# Side-chain swaps in a minibinder against an Armatimonas GNAT acetyltransferase

The surface this binder covers is a mix of helices, loops and a little strand on a GNAT superfamily N-acetyltransferase from Armatimonas. It includes aliphatic and aromatic side chains along with several acidic ones. The 93-residue minibinder faces it with its second and third helices and the loop that follows them. Every structure and binding effect described here is a computed prediction rather than a measurement.

Target sequence: MMTFTISTDRARLDFAVIYAYLTQESYWAQGISEELQRRAIENSVCFGVYADGTGEQVGFARLITDHATFAYLCDVFILPAFQGRGLGKQLMSEIEAYLLPLGCRRWGLVTKDAHTLYEKFGFEVELTGRWMTRKFSDIYTR

Starting binder: GEERARRLLQSRPMLEVFKELFPRVLREFDGRGEVSEKDKRALFWFVYIAFRRKLNGKPVEGLGVPAFSERLVRMGRAMARVIAREFRELLRQ

In silico complex, binder last:
Amino acid sequence: MMTFTISTDRARLDFAVIYAYLTQESYWAQGISEELQRRAIENSVCFGVYADGTGEQVGFARLITDHATFAYLCDVFILPAFQGRGLGKQLMSEIEAYLLPLGCRRWGLVTKDAHTLYEKFGFEVELTGRWMTRKFSDIYTR
Amino acid sequence: GEERARRLLQSRPMLEVFKELFPRVLREFDGRGEVSEKDKRALFWFVYIAFRRKLNGKPVEGLGVPAFSERLVRMGRAMARVIAREFRELLRQ
């Protein structure tokens, strides 16, 4: 039976896999330069999901946080060949274990189709209208 | 000079070259069209991981996907070896 390890060890991150997946499959990261993606990773807490035995990276998540008041979870993926085996829940369990001791008042994320997963970890859809954004939609493509 | 040339060479994403090679190599291994569209998507990423492992000089025999048949895993490993070989040829040119 194949097992997996989740780690924040930056030295284990496989940038080529992360960049390939985010630029190929994500709806939010198309067109990002390698330089910008590396800078994002360097300034974030990053979780890698690794297949035991071979050590290959098969998943990822990134936290933007001051380690004190707020954490934003983004760029979460499990490679398609490895989906459907509970790895997303396992990854979220590790993220929760990382965040709870920090005492952040608020955790945030944006998801297109994984609401059920995140709701199991206490996330709720924000309905007050207090969250405001300014989006630069063409920043990666022009 | 030489440092700028290295950065320009590295600016061609490994993924883009892989995307050019993958469909042709898939047709060679799946000539009868037996791989479903769902399995092709999963196979793409499995083969990409295996290809990268092969480029790093590591064996692919231990790499597997629990949801794949033995045939599909063997096909993916073989495809990765072929694509890695062709990728190295392109870099030598």

Each mutant is built on the current lead, meaning the best design so far, and is compared with it.

## Mutant 1: R52Y

R52, on binder helix 3, forms a salt bridge with the target's D14 and rests against its A16. For this binder, R52Y is predicted to hinder binding severely.

The mutant has no reliable bound arrangement, so its contacts can't be read. Tyrosine cannot replace the charge pairing with aspartate, which is a plausible cause. The starting design remains the lead.

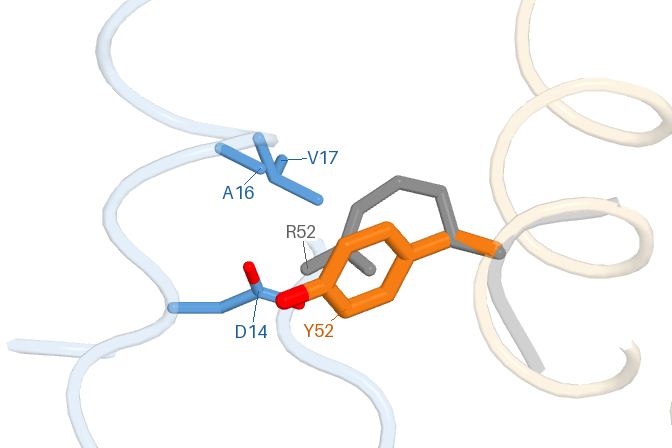
R52Y laid onto the earlier design's pose, with the old side chain in gray, the new one in orange and target residues D14, A16 and V17 in blue. Dashes in these pictures mark polar contacts in a single prediction; the text follows the consensus of the predictions, so the two can differ.

## Mutant 2: S11P

S11, on binder helix 2, has no consistent contact with the target. The change is S11P, and the computed verdict is strongly stabilizing for binding.

Proline sits against target F15, A16 and E34. In addition, the backbone of binder R12 gains a hydrogen bond to target E34, and binder Y48 reaches target V17. Proline often disrupts the middle of a helix but can suit its start, and here the ring probably supplies nonpolar surface while steadying the local backbone. S11P is carried forward.

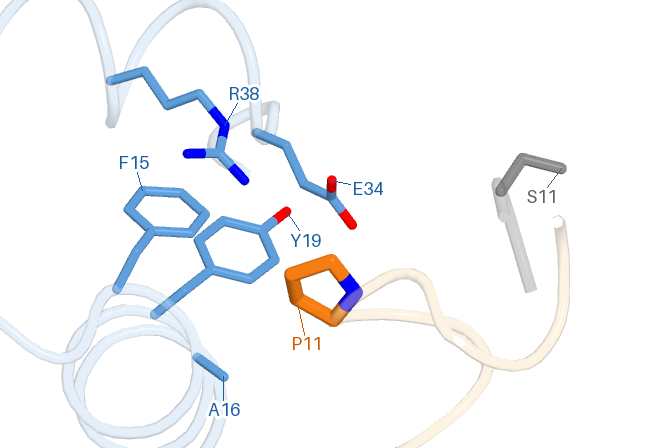
S11P, with the old binder laid onto the new pose, beside target F15, A16, Y19, E34 and R38.

## Mutant 3: L63M

L63, in the binder's loop, lies against target T54 and E56. L63M within this part of the binder favors binding in the prediction.

Methionine touches the same residues, while binder R53 stops leaning on target E56. A flexible, unbranched chain may fit more comfortably, though the contacts don't really explain the gain. L63M joins the current lead.

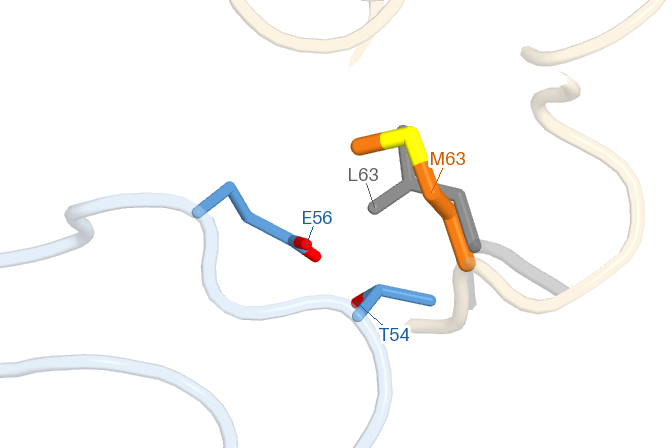
L63M with target T54 and E56.

## Mutant 4: R53F

R53, on binder helix 3, touches target T54 and hydrogen bonds to its backbone. The predicted binding verdict for R53F is that it worsens.

The ring lies against target T54 and E56, but the hydrogen bond is gone, and binder I49 loses contact with target F82. Nonpolar bulk seems a poor substitute for a hydrogen bond donor beside this polar loop.

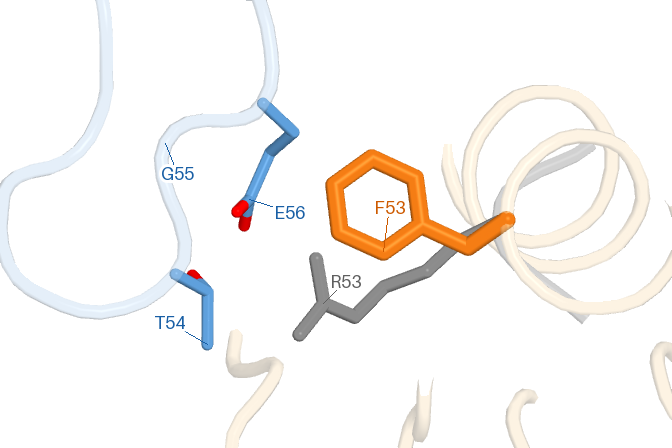
R53F beside target T54, G55 and E56.

## Mutant 5: R12W and F68M

R12, on binder helix 2, rests on target Y19 and hydrogen bonds to it, while its backbone bonds to target E34. F68, in the binder's loop, only grazes target A81. For this binder, R12W with F68M is expected to hinder binding greatly.

Tryptophan keeps the backbone bond and touches target Y19 and T23, but loses the hydrogen bond to Y19. Methionine still just brushes target A81, to which binder A67 gains a backbone-to-backbone hydrogen bond. The lost bond or the bulky indole could be responsible, but the cost can't be assigned to either swap alone.

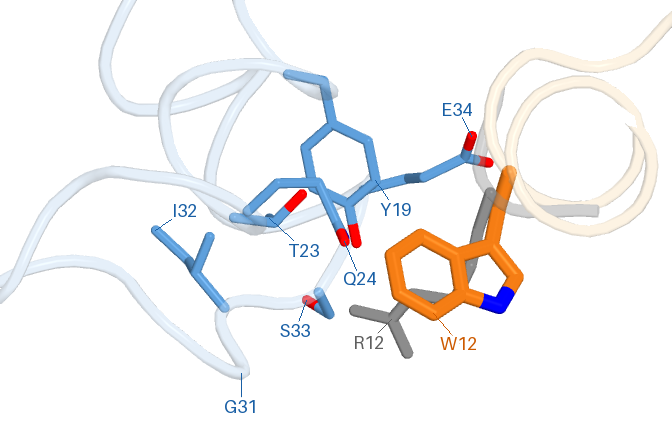
R12W among target Y19, T23, Q24, G31, I32, S33 and E34.

## Mutant 6: R41F

R41, on binder helix 3, makes a salt bridge with target E25, hydrogen bonds to Y21 and touches P80. With the change R41F, the modelled verdict is heavily destabilizing for binding.

No dependable placement on the target emerges. Phenylalanine has neither a charge nor a side-chain donor, so losing those polar links is the likely problem.

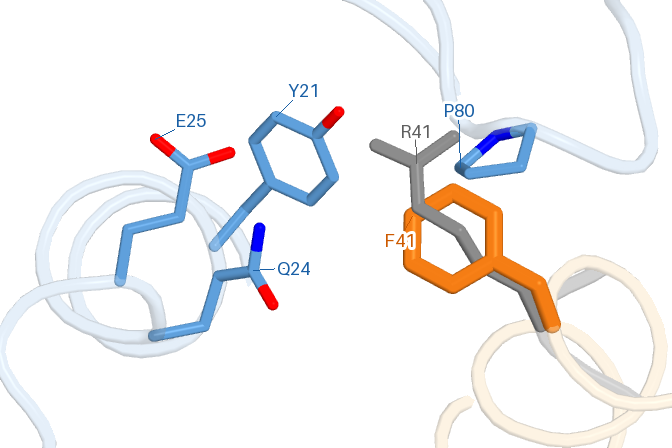
R41F with target Y21, Q24, E25 and P80.

## Mutant 7: N56R

N56, on binder helix 3, makes no lasting contact with the target. N56R has a roughly neutral influence on predicted binding.

Arginine forms a salt bridge with the target's E56, and binder R53 settles against that glutamate too. Meanwhile, binder M63 loses its contacts with target T54 and E56. The gains and losses may cancel, and exposed salt bridges often add little because water already solvates both charges well. The current lead is unchanged.

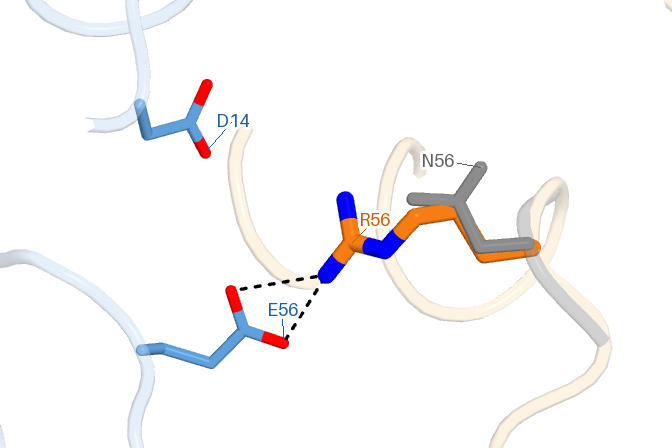
Binder swap N56R with target D14 and E56.

## Mutant 8: W45V

W45, on binder helix 3, spreads across target A20, Y21, Q24, E25, L79 and P80, and hydrogen bonds to E25. The computed binding verdict for W45V is much worse.

The binder no longer finds a convincing position. Valine is far too small to span the same surface and lacks the indole NH, which suggests that tryptophan serves as a central anchor.

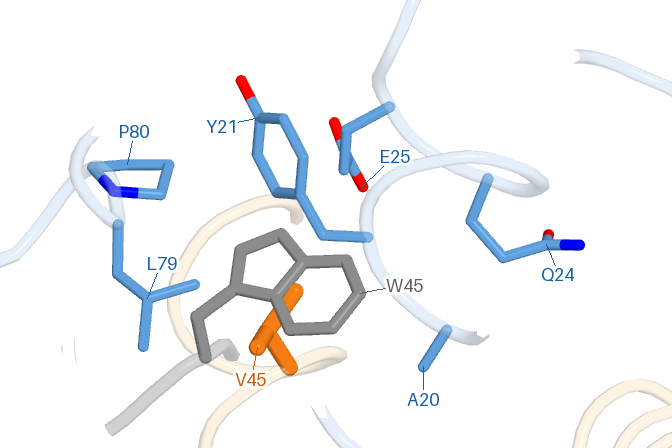
W45V with target A20, Y21, Q24, E25, L79 and P80.

## Mutant 9: R53A

Binder R53 contacts target T54 and donates a hydrogen bond to its backbone. For this binder, R53A is predicted to hinder binding.

Alanine makes only glancing contact with target E56. Both a large ring and a small methyl group fall short at this position, so the shared loss of the hydrogen bond and positive charge is a better explanation than size.

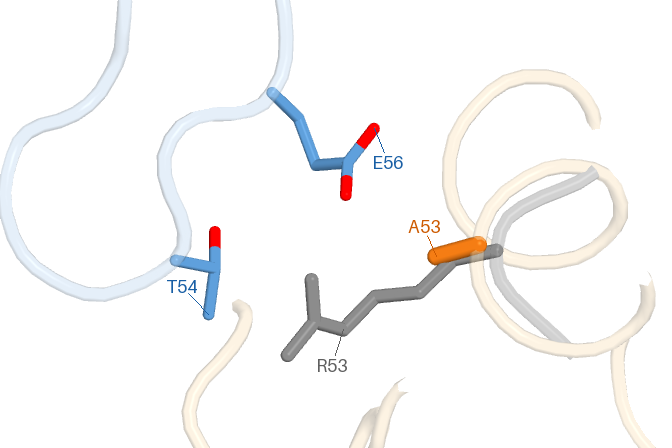
R53A near target T54 and E56.

## Mutant 10: R12K

Binder R12 engages target Y19 through its side chain and target E34 through its backbone. The change is R12K, and the predicted verdict is about neutral for binding.

Lysine keeps the backbone hydrogen bond but gives up the contacts with target Y19. Those contacts therefore look dispensable, at least when a long, positive side chain remains. The current lead keeps arginine.

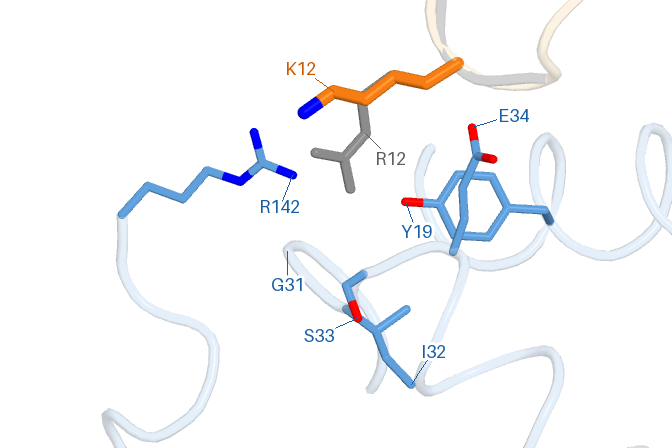
R12K with target Y19, G31, I32, S33, E34 and R142.

## Mutant 11: K19T

K19, on binder helix 2, lies along target Q24 and hydrogen bonds to it. K19T within the binding region disfavors modelled binding.

Threonine scarcely reaches the glutamine. It is probably too short to keep the hydrogen bond, and its beta-branched shape is also less suited to a helix.

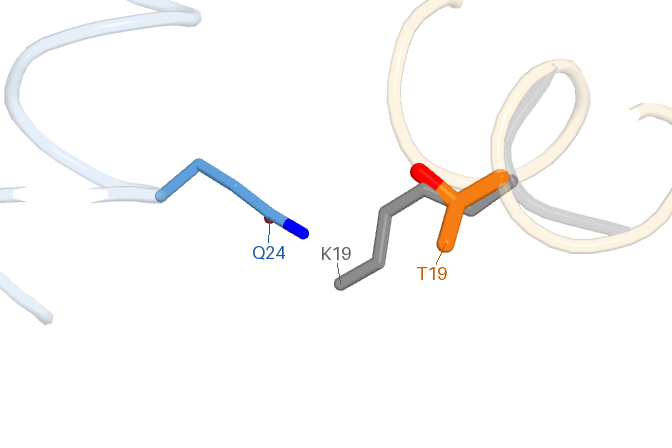
K19T beside target Q24.

## Mutant 12: I49R

I49, on binder helix 3, nestles among target V17, L79 and F82. For I49R, the verdict on predicted binding is a steep decline.

The complex is too uncertain to describe new contacts. Arginine would put a long, charged side chain into a hydrophobic patch, likely paying for both crowding and lost hydration. The acidic residues elsewhere on this surface apparently don't compensate.

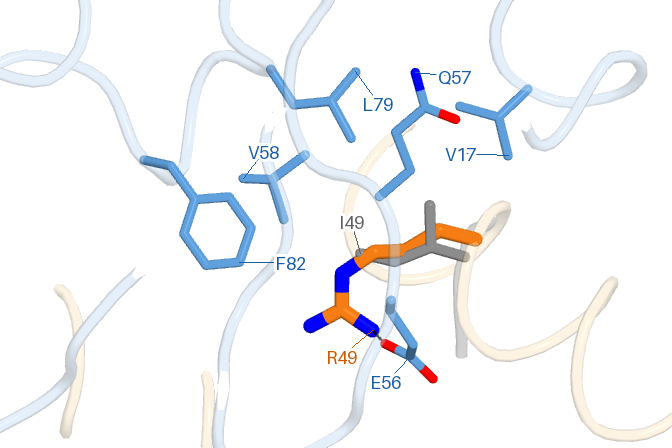
I49R among target V17, E56, Q57, V58, L79 and F82.

## Mutant 13: A42L

A42, on binder helix 3, sits against target P80 and A81. For this binder, A42L is computed to hinder binding by a wide margin.

Leucine touches the same residues, so the contacts alone don't explain the drop. One reasonable reading is that the two proteins approach closely here, leaving comfortable room for a methyl group and little more.

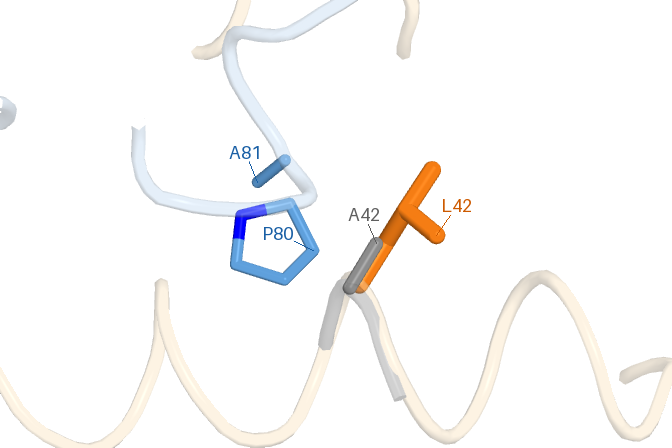
A42L facing target P80 and A81.

## Mutant 14: L15M and F46I

L15, on binder helix 2, contacts target A20 and Q24, while F46 on helix 3 skims target A81 and F82. With L15M and F46I together, the predicted verdict is strongly destabilizing for binding.

Methionine keeps target Q24 but loses A20, and isoleucine makes firmer contact with target A81 and F82. Binder R53 also gains contact with target E56. However, binder Y48 and I49 both lose target V17, and I49 loses L79 as well. The pair may shift helix 3 away from the hydrophobic patch, though neither swap is tested separately.

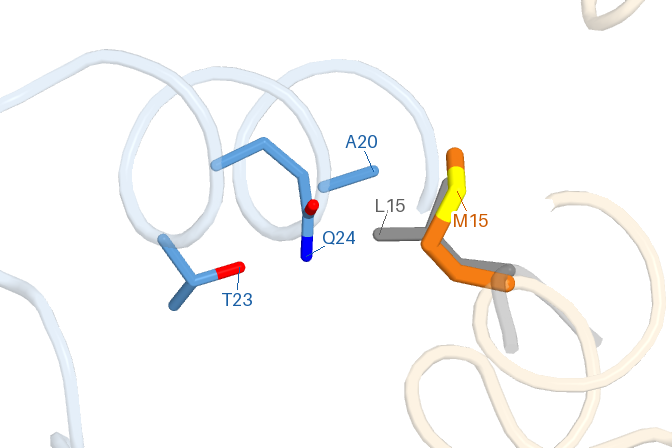
L15M with target A20, T23 and Q24.

## Mutant 15: M63F

M63, in the binder's loop, rests against target T54 and E56. M63F is expected to disfavor binding to the target sharply.

Phenylalanine keeps those partners and adds target F82, and binder R53 picks up target E56. At the same time, binder I49 loses target V17 and F82, and binder R52 loses target A16. The rigid ring seems to compete with I49 for space and unseat helix 3 in a way that leucine and methionine don't.

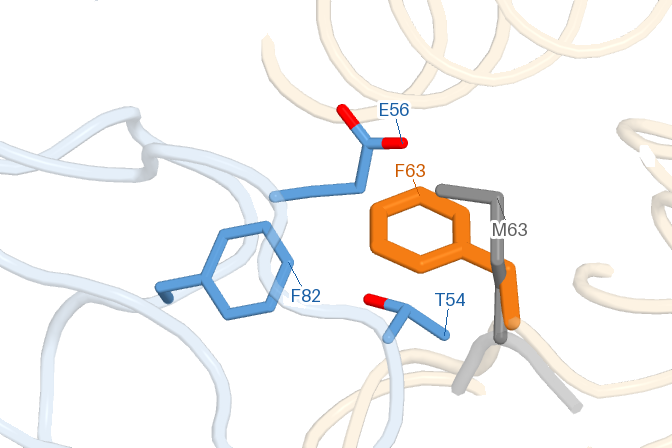
M63F with target T54, E56 and F82.

## Mutant 16: R12H

Binder R12 has a side-chain hydrogen bond to target Y19 and a backbone one to target E34. The modelled binding verdict for R12H is that it worsens.

Histidine only brushes target Y19, and the backbone bond disappears. Alongside the tolerated lysine, this suggests a preference for a flexible, positive side chain. The tryptophan mutant fits that reading, although it carries a second swap.

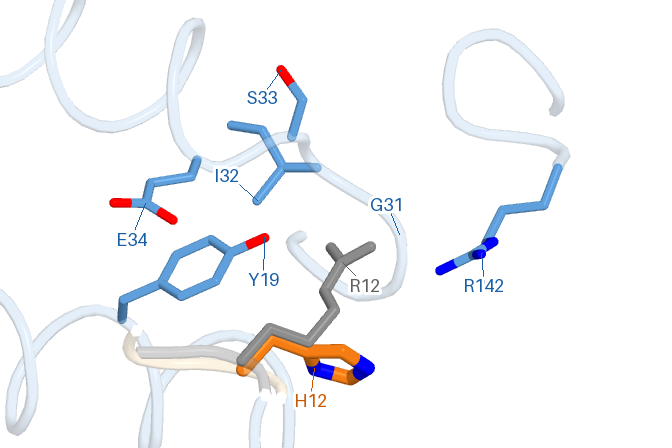
R12H with target Y19, G31, I32, S33, E34 and R142.

## Mutant 17: N56R and V65A

Binder N56 has no regular partner on the target, and V65 in the binder's loop touches target A81. For this binder, N56R with V65A is predicted to help binding.

Arginine again bridges to target E56, and alanine contacts both target A81 and F82. Binder F46 gains target F82, binder R53 gains target E56, and binder A67 forms a backbone-to-backbone hydrogen bond with target A81. In exchange, binder R41 loses target P80, and binder M63 loses target T54 and E56.

N56R alone is about neutral on the same lead, so the gain points to V65A, either by itself or in cooperation with the arginine. The smaller side chain probably lets the loop settle closer. Both swaps are carried forward.

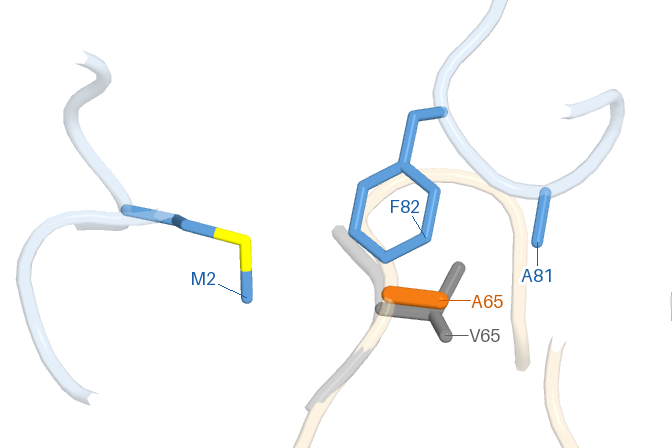
V65A with target M2, A81 and F82.

## The best design

Mutant 17 is the best overall, carrying S11P, N56R, L63M and V65A. Its predicted binding is far better than that of the start, and its interface is modelled with confidence.

Final binder: GEERARRLLQPRPMLEVFKELFPRVLREFDGRGEVSEKDKRALFWFVYIAFRRKLRGKPVEGMGAPAFSERLVRMGRAMARVIAREFRELLRQ

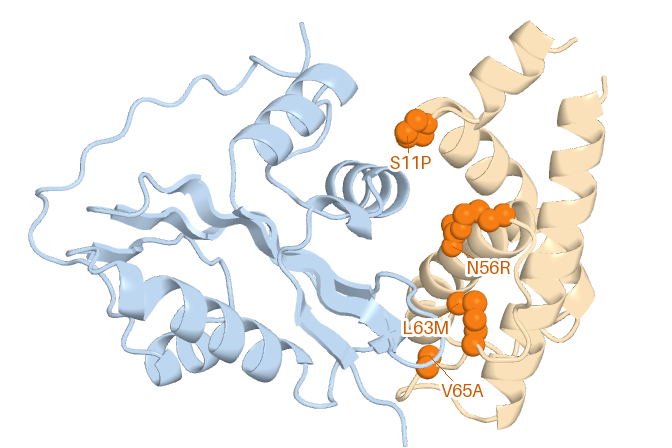
The whole final complex, with the target in pale blue, the binder in pale orange and the side chains that differ from the start as orange spheres.

## What this target wants from a binder

The predictions favor a hydrophobic center on binder helix 3: tryptophan at 45 spanning the surface between target A20 and P80, and a nonpolar residue such as isoleucine at 49 against target V17, L79 and F82. On helix 2, they strongly favor proline at 11, next to target F15 and A16.

Around that center, they favor long, positive side chains with specific partners. Binder R41 pairs with target E25, R52 with D14, R53 with the T54 backbone, and K19 with Q24. Binder position 12 accepts arginine or lysine, while arginine at 56 makes little difference alone.

Near target P80, A81 and F82, the predictions favor alanine at binder positions 42 and 65, the latter tested only alongside R56. Methionine is preferred at 63, although its direct contacts are absent from the final design.

The things to avoid are shrinking binder W45, putting charge at 49, adding bulk at 42 or an aromatic ring at 63, and trading the surrounding positive residues for short or aromatic ones. A new local contact is not enough to improve predicted binding when it comes at the expense of the hydrophobic center.